Student: This site on a DUF4276 family protein from Pseudomonadota mixes nonpolar leucines, alanines and prolines with charged aspartates and glutamates. How can an antibody Fv cover the first kind without stranding the second?

The target: MIRLGISVEGATEREFVTRVLAPVLAQNQVFASPIDMRGRVSLERIDKELSKLMAMFDHVTTFYDFYGFHKRPPGDVYALEDAINGLVPEDKRHRFTPYVQQYEFEALVLAVPGHA

The starting Fv: VH: DVQLQESGPSLVKPSQTLSLTCSVTGDSITKGYWSWIRKFPGNRLEYMGYVNKGGDPYYNPSLKSRISITRDTSKNQYYLDLNSVTTEDTATYYCANRNPQYWGQGTLVTVSA VL: DIVLTQSPATLSVTPGNSVSLSCRASQSVFGYLHWYQQKSHESPRLLIKYVYSRNSGIPSRFRGRGRGTRFRLSINSVETEDFGMYFCQQSYQYQLTFGGGTKLEIK

Co-folded model of the target and the binder:
């Protein structure tokens, strides 16, 4: 059994995690909880909140929009994921997996089988 | 593998324009961001700017209107022009990708009367 | 511009000993901190990207750490090929900047 925290930007992403991701993950004993950042994320906000999230869960991941990322530094999505991972101390990095998506969330929701 | 090589004059007179060419092999310059970086005597590195995938430049504000970075996609080359040089522009000039991870060998340019 | 201040300027070490190089940023760079090595007559070589991540082919004796404005590069059991210049670099802003460097030399 794994308690997974998924940091998200708002209600739409929270609902996607709850309705789509969490049921699939539960089949493999992974119990996902969305944690709503309540708006566009920035590195400043992630840096402030990440240690609290890491204390609450066995593993933490993110689900942020690349193009909507506030004060996004130069580089591609992989550079941003690497930088977010760099905010985590070395001894805790095995418990953290950053994910930033490049497509509009609504387009991904429409592409999910049984939703469109 | 991506390889970059600088070419141009090693000596430039004050007030003239320093012009360098970077030849890129192993990838198309339309698929990446391509930079110029210089290293001064005393080991200080300065990021000068880049040209993006669409050919649009970014310039170090300290170099403002003196710098131009352009490209020729048919030759797979990009260029540095630095106007109105002084002896303080004496440095080893490198072409590189944006990050940078891939660097040219560097070319020493001396600005002297 | 974000100013990166490296210390010490020169570090003398006997091969086999371990060292730690410091880089301080004038403001937080939020994981966008990288380390380069430059040996005599060579181009800079990327060692560590995004604070902790070793670039491909970089030996495990090189380790990065830090957060916010304070970063370190550790070299465990220094080897003779490790002597040269070391630079930190930030990519948090479009205007990339480098530290002034630390020269690692044989004691």
């Amino acid at each position: 059994m794994i308690r997974l925290g998924i940091s998200v930007e708002g209600a739409t992403e929270r609902e996607f995690v709850t309705r789509v991701l969490a049921p699939v993950l539960a089949q493999n004993q992974v119990f996902a909880s969305p944690i709503d950042m309540r708006g566009r994320v920035s590195l400043e906000r992630i840096d402030k909140e990440l240690s609290k999230l890491m204390a609450m869960f066995d593993h933490v991941t993110t689900f942020y929009d690349f193009y909507g990322f506030h004060k996004r530094p130069p580089g591609d999505v992989y550079a941003l994921e690497d930088a977010i991972n760099g905010l985590v101390p070395e001894d805790k990095r095995h418990r953290f997996t950053p994910y930033v998506q490049q497509y509009e969330f609504e387009a991904l929701v429409l592409a999910v089988p049984g939703h469109a | 593998d991506v390889q970059l090589q600088e070419s141009g004059p090693s000596l430039v007179k004050p007030s003239q324009t320093l012009s360098l060419t970077c030849s890129v092999t192993g990838d198309s310059i339309t698929k990446g961001y391509w930079s110029w970086i210089r290293k001064f005597p005393g080991n200080r590195l300065e990021y000068m700017g880049y040209v993006n995938k669409g050919g649009d430049p970014y310039y170090n504000p300290s170099l403002k209107s003196r710098i131009s970075i352009t490209r020729d996609t048919s030759k797979n080359q990009y260029y540095l022009d630095l106007n109105s040089v002084t002896t303080e522009d004496t440095a080893t000039y490198y072409c590189a990708n944006r990050n940078p991870q891939y660097w040219g060998q560097g070319t020493l340019v001396t600005v002297s009367a | 511009d974000i100013v990166l201040t490296q210390s010490p300027a020169t570090l003398s070490v006997t091969p086999g000993n371990s060292v730690s190089l410091s880089c301080r940023a004038s403001q937080s760079v939020f994981g966008y901190l990288h380390w380069y090595q430059q040996k005599s007559h060579e181009s800079p070589r990327l060692l560590i990207k995004y604070v902790y991540s070793r670039n491909s082919g970089i030996p495990s004796r090189f380790r990065g750490r830090g957060r916010g404005t304070r970063f370190r590069l550790s070299i465990n059991s220094v080897e003779t090929e490790d002597f040269g210049m070391y630079f930190c670099q930030q990519s948090y802003q479009y205007q990339l900047t480098f530290g002034g460097g630390t020269k690692l030399e044989i004691k």

Tutor: The starting design lays light-chain aromatics over the surface, while light R63 and R67 form salt bridges with target E90 and D47. Numbering is sequential along each chain. All structures and outcomes here are predictions, untested by experiment. Each round is compared with the parent, the best design so far.

Student: Is a variant with light F to Y at position 30 and Y to H at 94 going to bind worse?

Tutor: No, it is predicted to bind far better, and becomes the parent. Light Y30 keeps the phenylalanine's contacts with target L43, E44, D47 and L87, and light H94 still meets target P74. A hydroxyl may suit that partly acidic patch, but the unchanged contacts don't show which change helps.

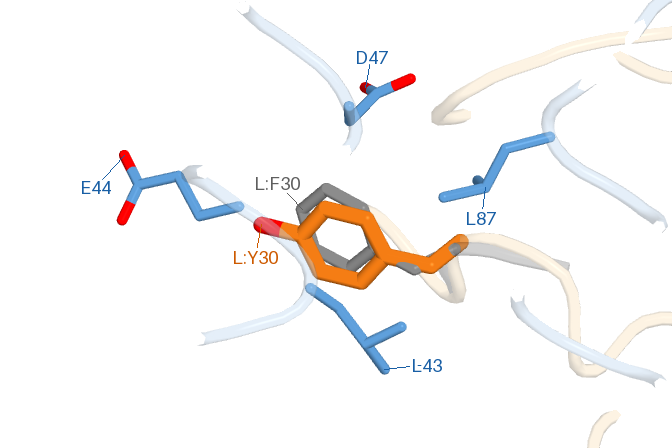
Light F30Y beside target L43, E44, D47 and L87, with the old side chain gray, the new orange and the target blue. Dashes in these pictures mark polar contacts in a single prediction; only those that persist from model to model count as bonds in the text.

Student: Could light Y to F at position 32, with Y to N at 50, boost affinity?

Tutor: No, predicted binding falls sharply. Light Y32 covers target L43, P73 and A83, and light Y50 covers A79, D82 and A83. The variant has no reliable placement, perhaps because asparagine cannot cover the alanines, though the lost hydroxyl at 32 may also matter.

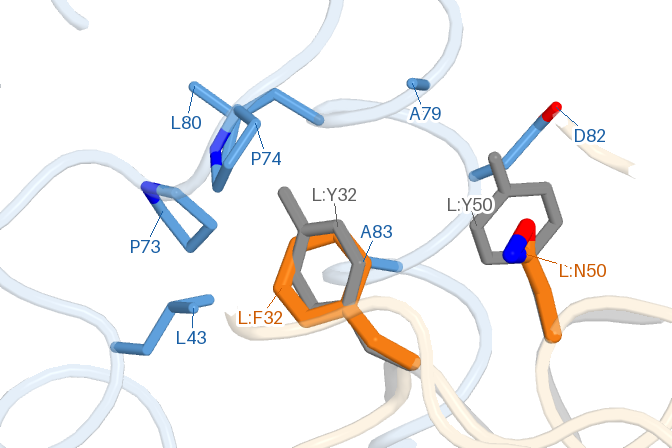
Light Y32F and Y50N on the parent's pose, near target L43, P73, A79 and A83.

Student: If I drop light S to M at position 91 with Y to M at 92, do I miss a better binder?

Tutor: No, expected binding declines steeply, and the docking becomes uncertain. Light S91 only grazes target P74, while light Y92 rests against L43 and P73. Methionine might crowd the small serine's place.

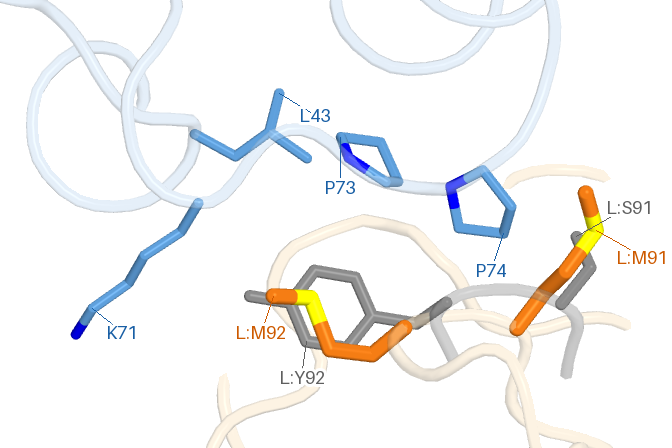
Light S91M and Y92M near target L43, P73 and P74.

Student: What's the binding outcome of light Y to N at position 30 with Y to M at 50?

Tutor: A large predicted reduction, with no dependable pose. The rings over the target's leucines and alanines go together, so the lost coverage is a likely cause.

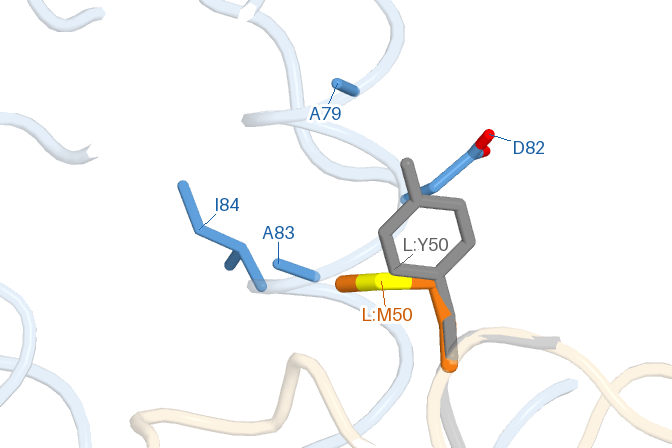
Light Y50M on the parent's pose, near target A79, D82 and A83.

Student: After light Y to L at position 30 and Y to S at 92, does binding go down?

Tutor: Yes, far down in the prediction, and the fit is unresolved. Both tyrosines touch target L43. Leucine stays nonpolar but offers nothing to neighbouring E44 and D47, and serine has little reach.

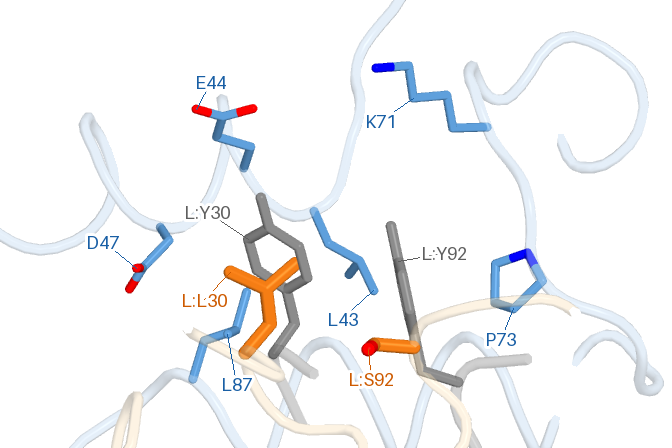
Light Y30L and Y92S near target L43, E44, D47 and P73.

Student: Is light G to F at position 31, with Y to V at 92, a downgrade?

Tutor: Yes, a severe computed downgrade, without a settled pose. Light G31 brushes target A83 and L87, where a ring may not fit. Valine also shortens the side chain facing target P73.

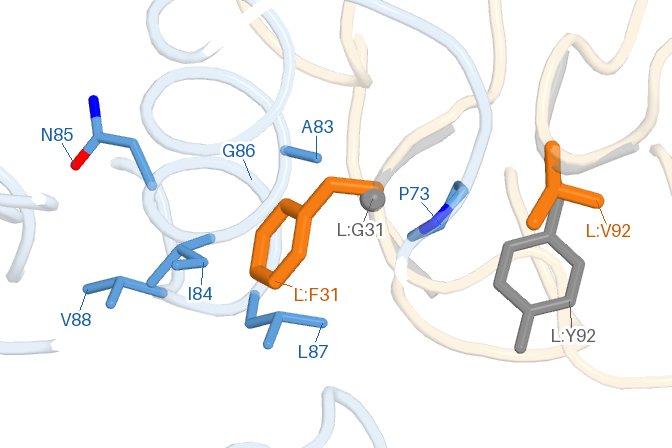
Light G31F and Y92V on the parent's pose, near target P73, A83 and L87.

Student: Will light Y to P at position 30, with S to Y at 91, bind worse?

Tutor: Yes, far worse by prediction, and it cannot be placed reliably. Proline removes the ring over the target's leucines and constrains the loop, while tyrosine may be too bulky beside target P74.

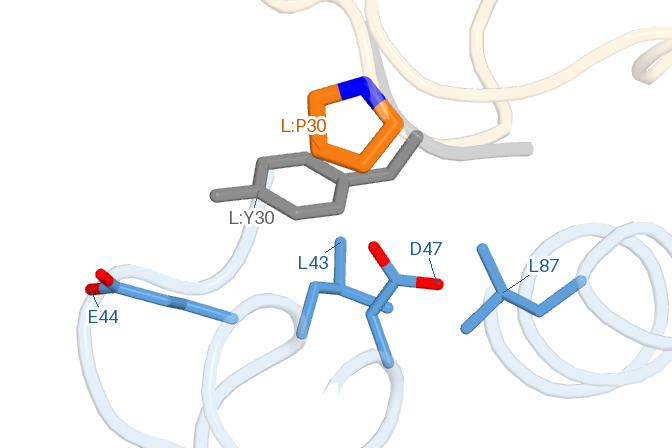
Light Y30P on the parent's pose, near target L43, E44, D47 and L87.

Student: Could light Y to T at position 30 and Y to N at 52 strengthen binding?

Tutor: No, it likely weakens binding greatly, leaving the pose doubtful. Light Y52 spans target G86, V88, P89, E90 and R93. Short polar side chains probably replace neither that surface nor light Y30's.

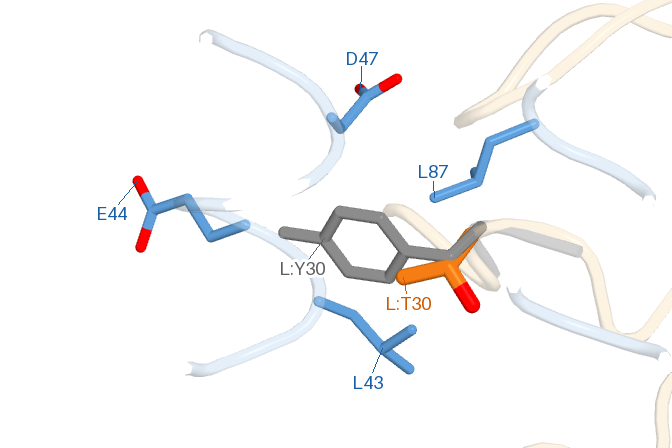
Light Y30T on the parent's pose, near target L43, E44, D47 and L87.

Student: Would skipping light Y to E at position 30, with G to S at 31, cost me a better binder?

Tutor: No, modelled binding drops heavily, with no clear docking. Glutamate would bring negative charge toward target E44 and D47, and even serine might crowd target A83 and L87.

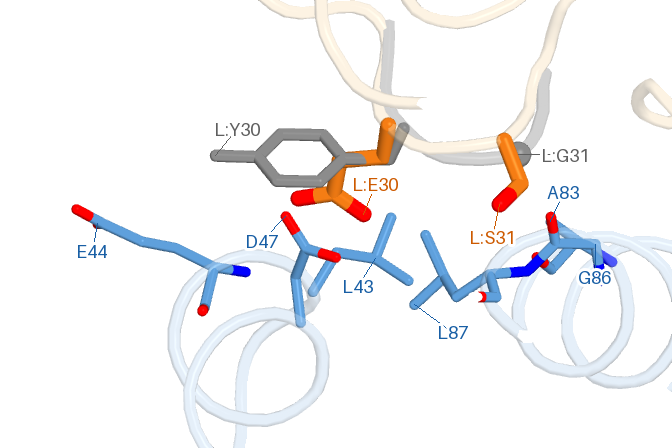
Light Y30E and G31S on the parent's pose, near target E44, D47, A83 and L87.

Student: What comes of heavy R to Y at position 98 with light Y to F at 30?

Tutor: A large reduction in predicted binding. Yet heavy Y98 settles against target P74, which the arginine only skims, and light F30 keeps the same partners. Contacts don't explain the loss. It agrees with the first round in hinting that the hydroxyl at light 30 helps, but neither round isolates it.

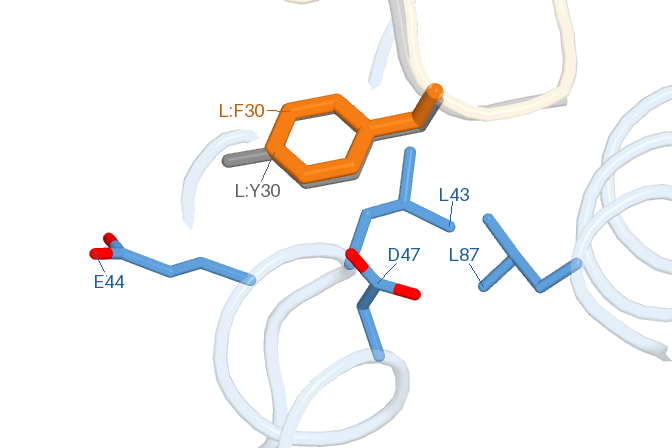
Light Y30F near target L43, E44, D47 and L87.

Student: With light Y to W at position 52 and Y to N at 92, does binding fall?

Tutor: No, predicted binding rises, and this becomes the parent. Light W52 keeps target G86, E90 and R93, trades P89 for N85, and hydrogen-bonds to the V88 backbone. Light R54 gains a salt bridge with target E90. Light N92 keeps target P73 but loses L43. The indole, broad and able to donate a hydrogen bond, plausibly helps, though the changes aren't separated. Evidently light 92 can do without a ring here.

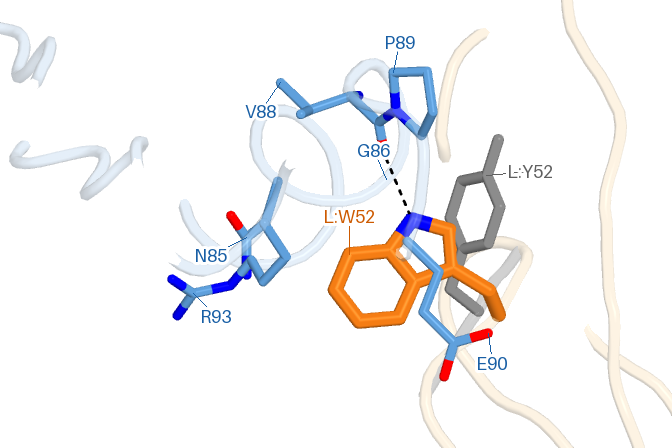
Light Y52W near target N85, G86, V88, E90 and R93.

Student: Should light S to T at position 53, with H to L at 94, count as a downgrade?

Tutor: Yes, a major predicted one, with uncertain placement. Light S53 has no lasting target contact, whereas light H94 lies against target P74. Proline may prefer a flat ring to leucine, although threonine could disturb its own loop.

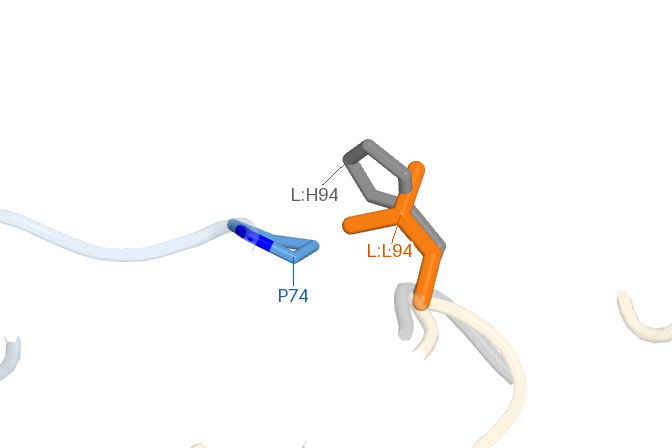
Light H94L on the parent's pose, near target P74.

Student: Does light Y to N at position 30, with Y to H at 50, bind worse?

Tutor: Yes, much worse as modelled, with no trustworthy pose. Histidine keeps a ring for target A79 and A83, but a smaller, more polar one, and asparagine again probably leaves the target's leucines poorly covered.

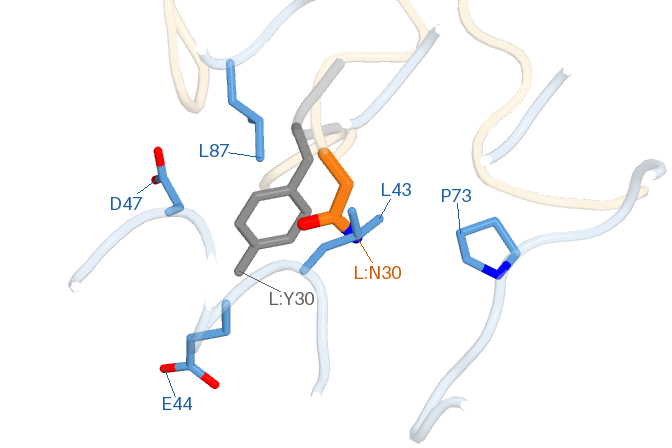
Light Y30N on the parent's pose, near target L43, E44, D47 and L87.

Student: Could light V to P at position 51 and N to R at 92 raise affinity?

Tutor: No, expected affinity plunges and the docking is unclear. Light V51 touches target G86, and proline could distort the loop between light Y50 and W52. Arginine puts a long, charged chain where asparagine meets nonpolar target P73.

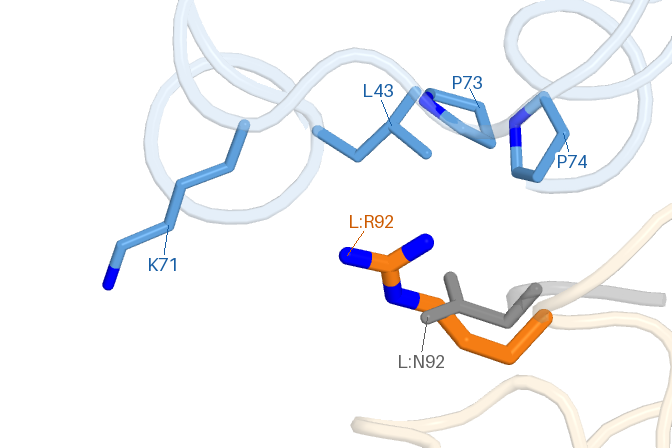
Light N92R near target L43, K71, P73 and P74.

Student: I'm tempted to drop light Y to Q at position 50 with S to F at 91. Would I miss anything?

Tutor: No, computed binding is far weaker, and no pose stands out. Glutamine gives up the ring over target A79, D82 and A83, and phenylalanine again adds bulk beside target P74. Either could be responsible.

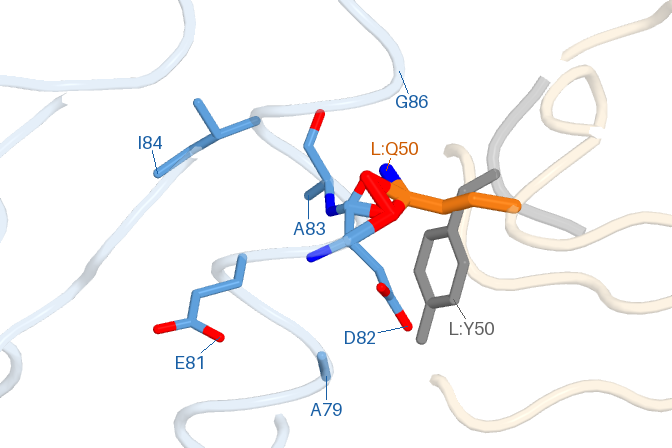
Light Y50Q near target A79, D82 and A83.

Student: What's the outcome of light G to I at position 31 with V to A at 51?

Tutor: A steep predicted reduction, with the placement in doubt. Isoleucine may push against target A83 and L87, where glycine sits, while alanine probably thins the contact with target G86.

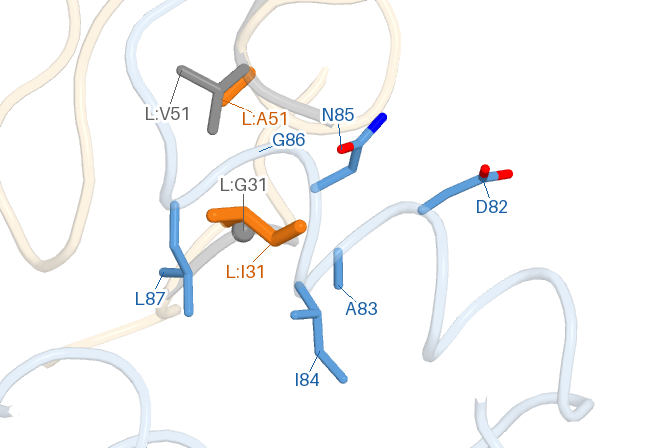
Light G31I and V51A on the parent's pose, near target A83, G86 and L87.

Student: After heavy K to S at position 53 and Y to F at 58, does binding go down?

Tutor: No, it goes up in the prediction, and both changes are kept. Neither position touches the target consistently, before or after, so the contacts leave this gain unexplained.

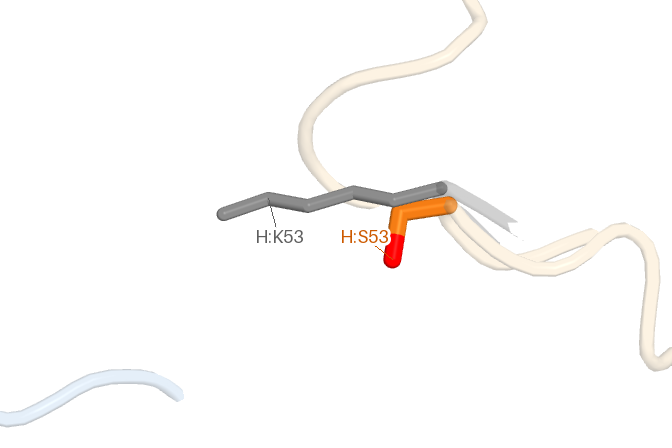
Heavy K53S, with no target residue close enough to be drawn.

Student: Which design comes out best overall?

Tutor: That one, with light Y30, W52, N92 and H94 and heavy S53 and F58. It is predicted to bind far better than the start, with a confidently modelled interface.

Its sequence: VH: DVQLQESGPSLVKPSQTLSLTCSVTGDSITKGYWSWIRKFPGNRLEYMGYVNSGGDPFYNPSLKSRISITRDTSKNQYYLDLNSVTTEDTATYYCANRNPQYWGQGTLVTVSA VL: DIVLTQSPATLSVTPGNSVSLSCRASQSVYGYLHWYQQKSHESPRLLIKYVWSRNSGIPSRFRGRGRGTRFRLSINSVETEDFGMYFCQQSNQHQLTFGGGTKLEIK

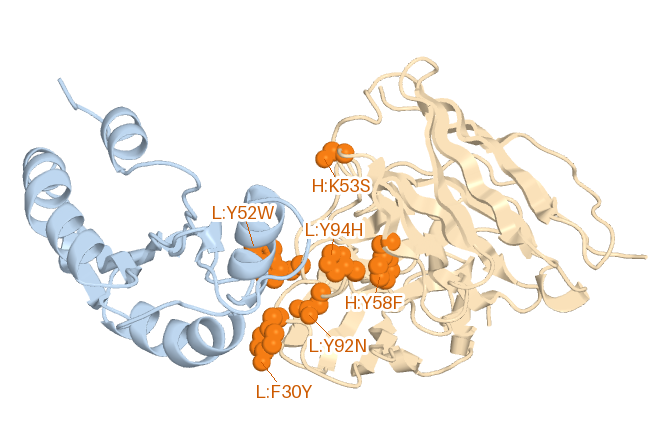
The final complex, target pale blue and binder pale orange, with side chains that differ from the start as orange spheres.

Student: So what does this target want?

Tutor: The predictions favor light-chain rings that combine a broad face with a polar group: Y30 over target L43, E44, D47 and L87, Y32 over L43, P73 and A83, Y50 over A79, D82 and A83, and H94 against P74. They favor tryptophan at light 52, reaching the target's V88 backbone, beside light V51 on target G86. Light R63 and R67 answer the charges of target E90 and D47.

They argue against replacing the rings at light 30, 50, 52 or 94 with nonaromatic side chains, enlarging light G31 or S91, and putting proline at light 30 or 51 or an acid at light 30. Since every change comes in a pair, these are patterns rather than separately established effects.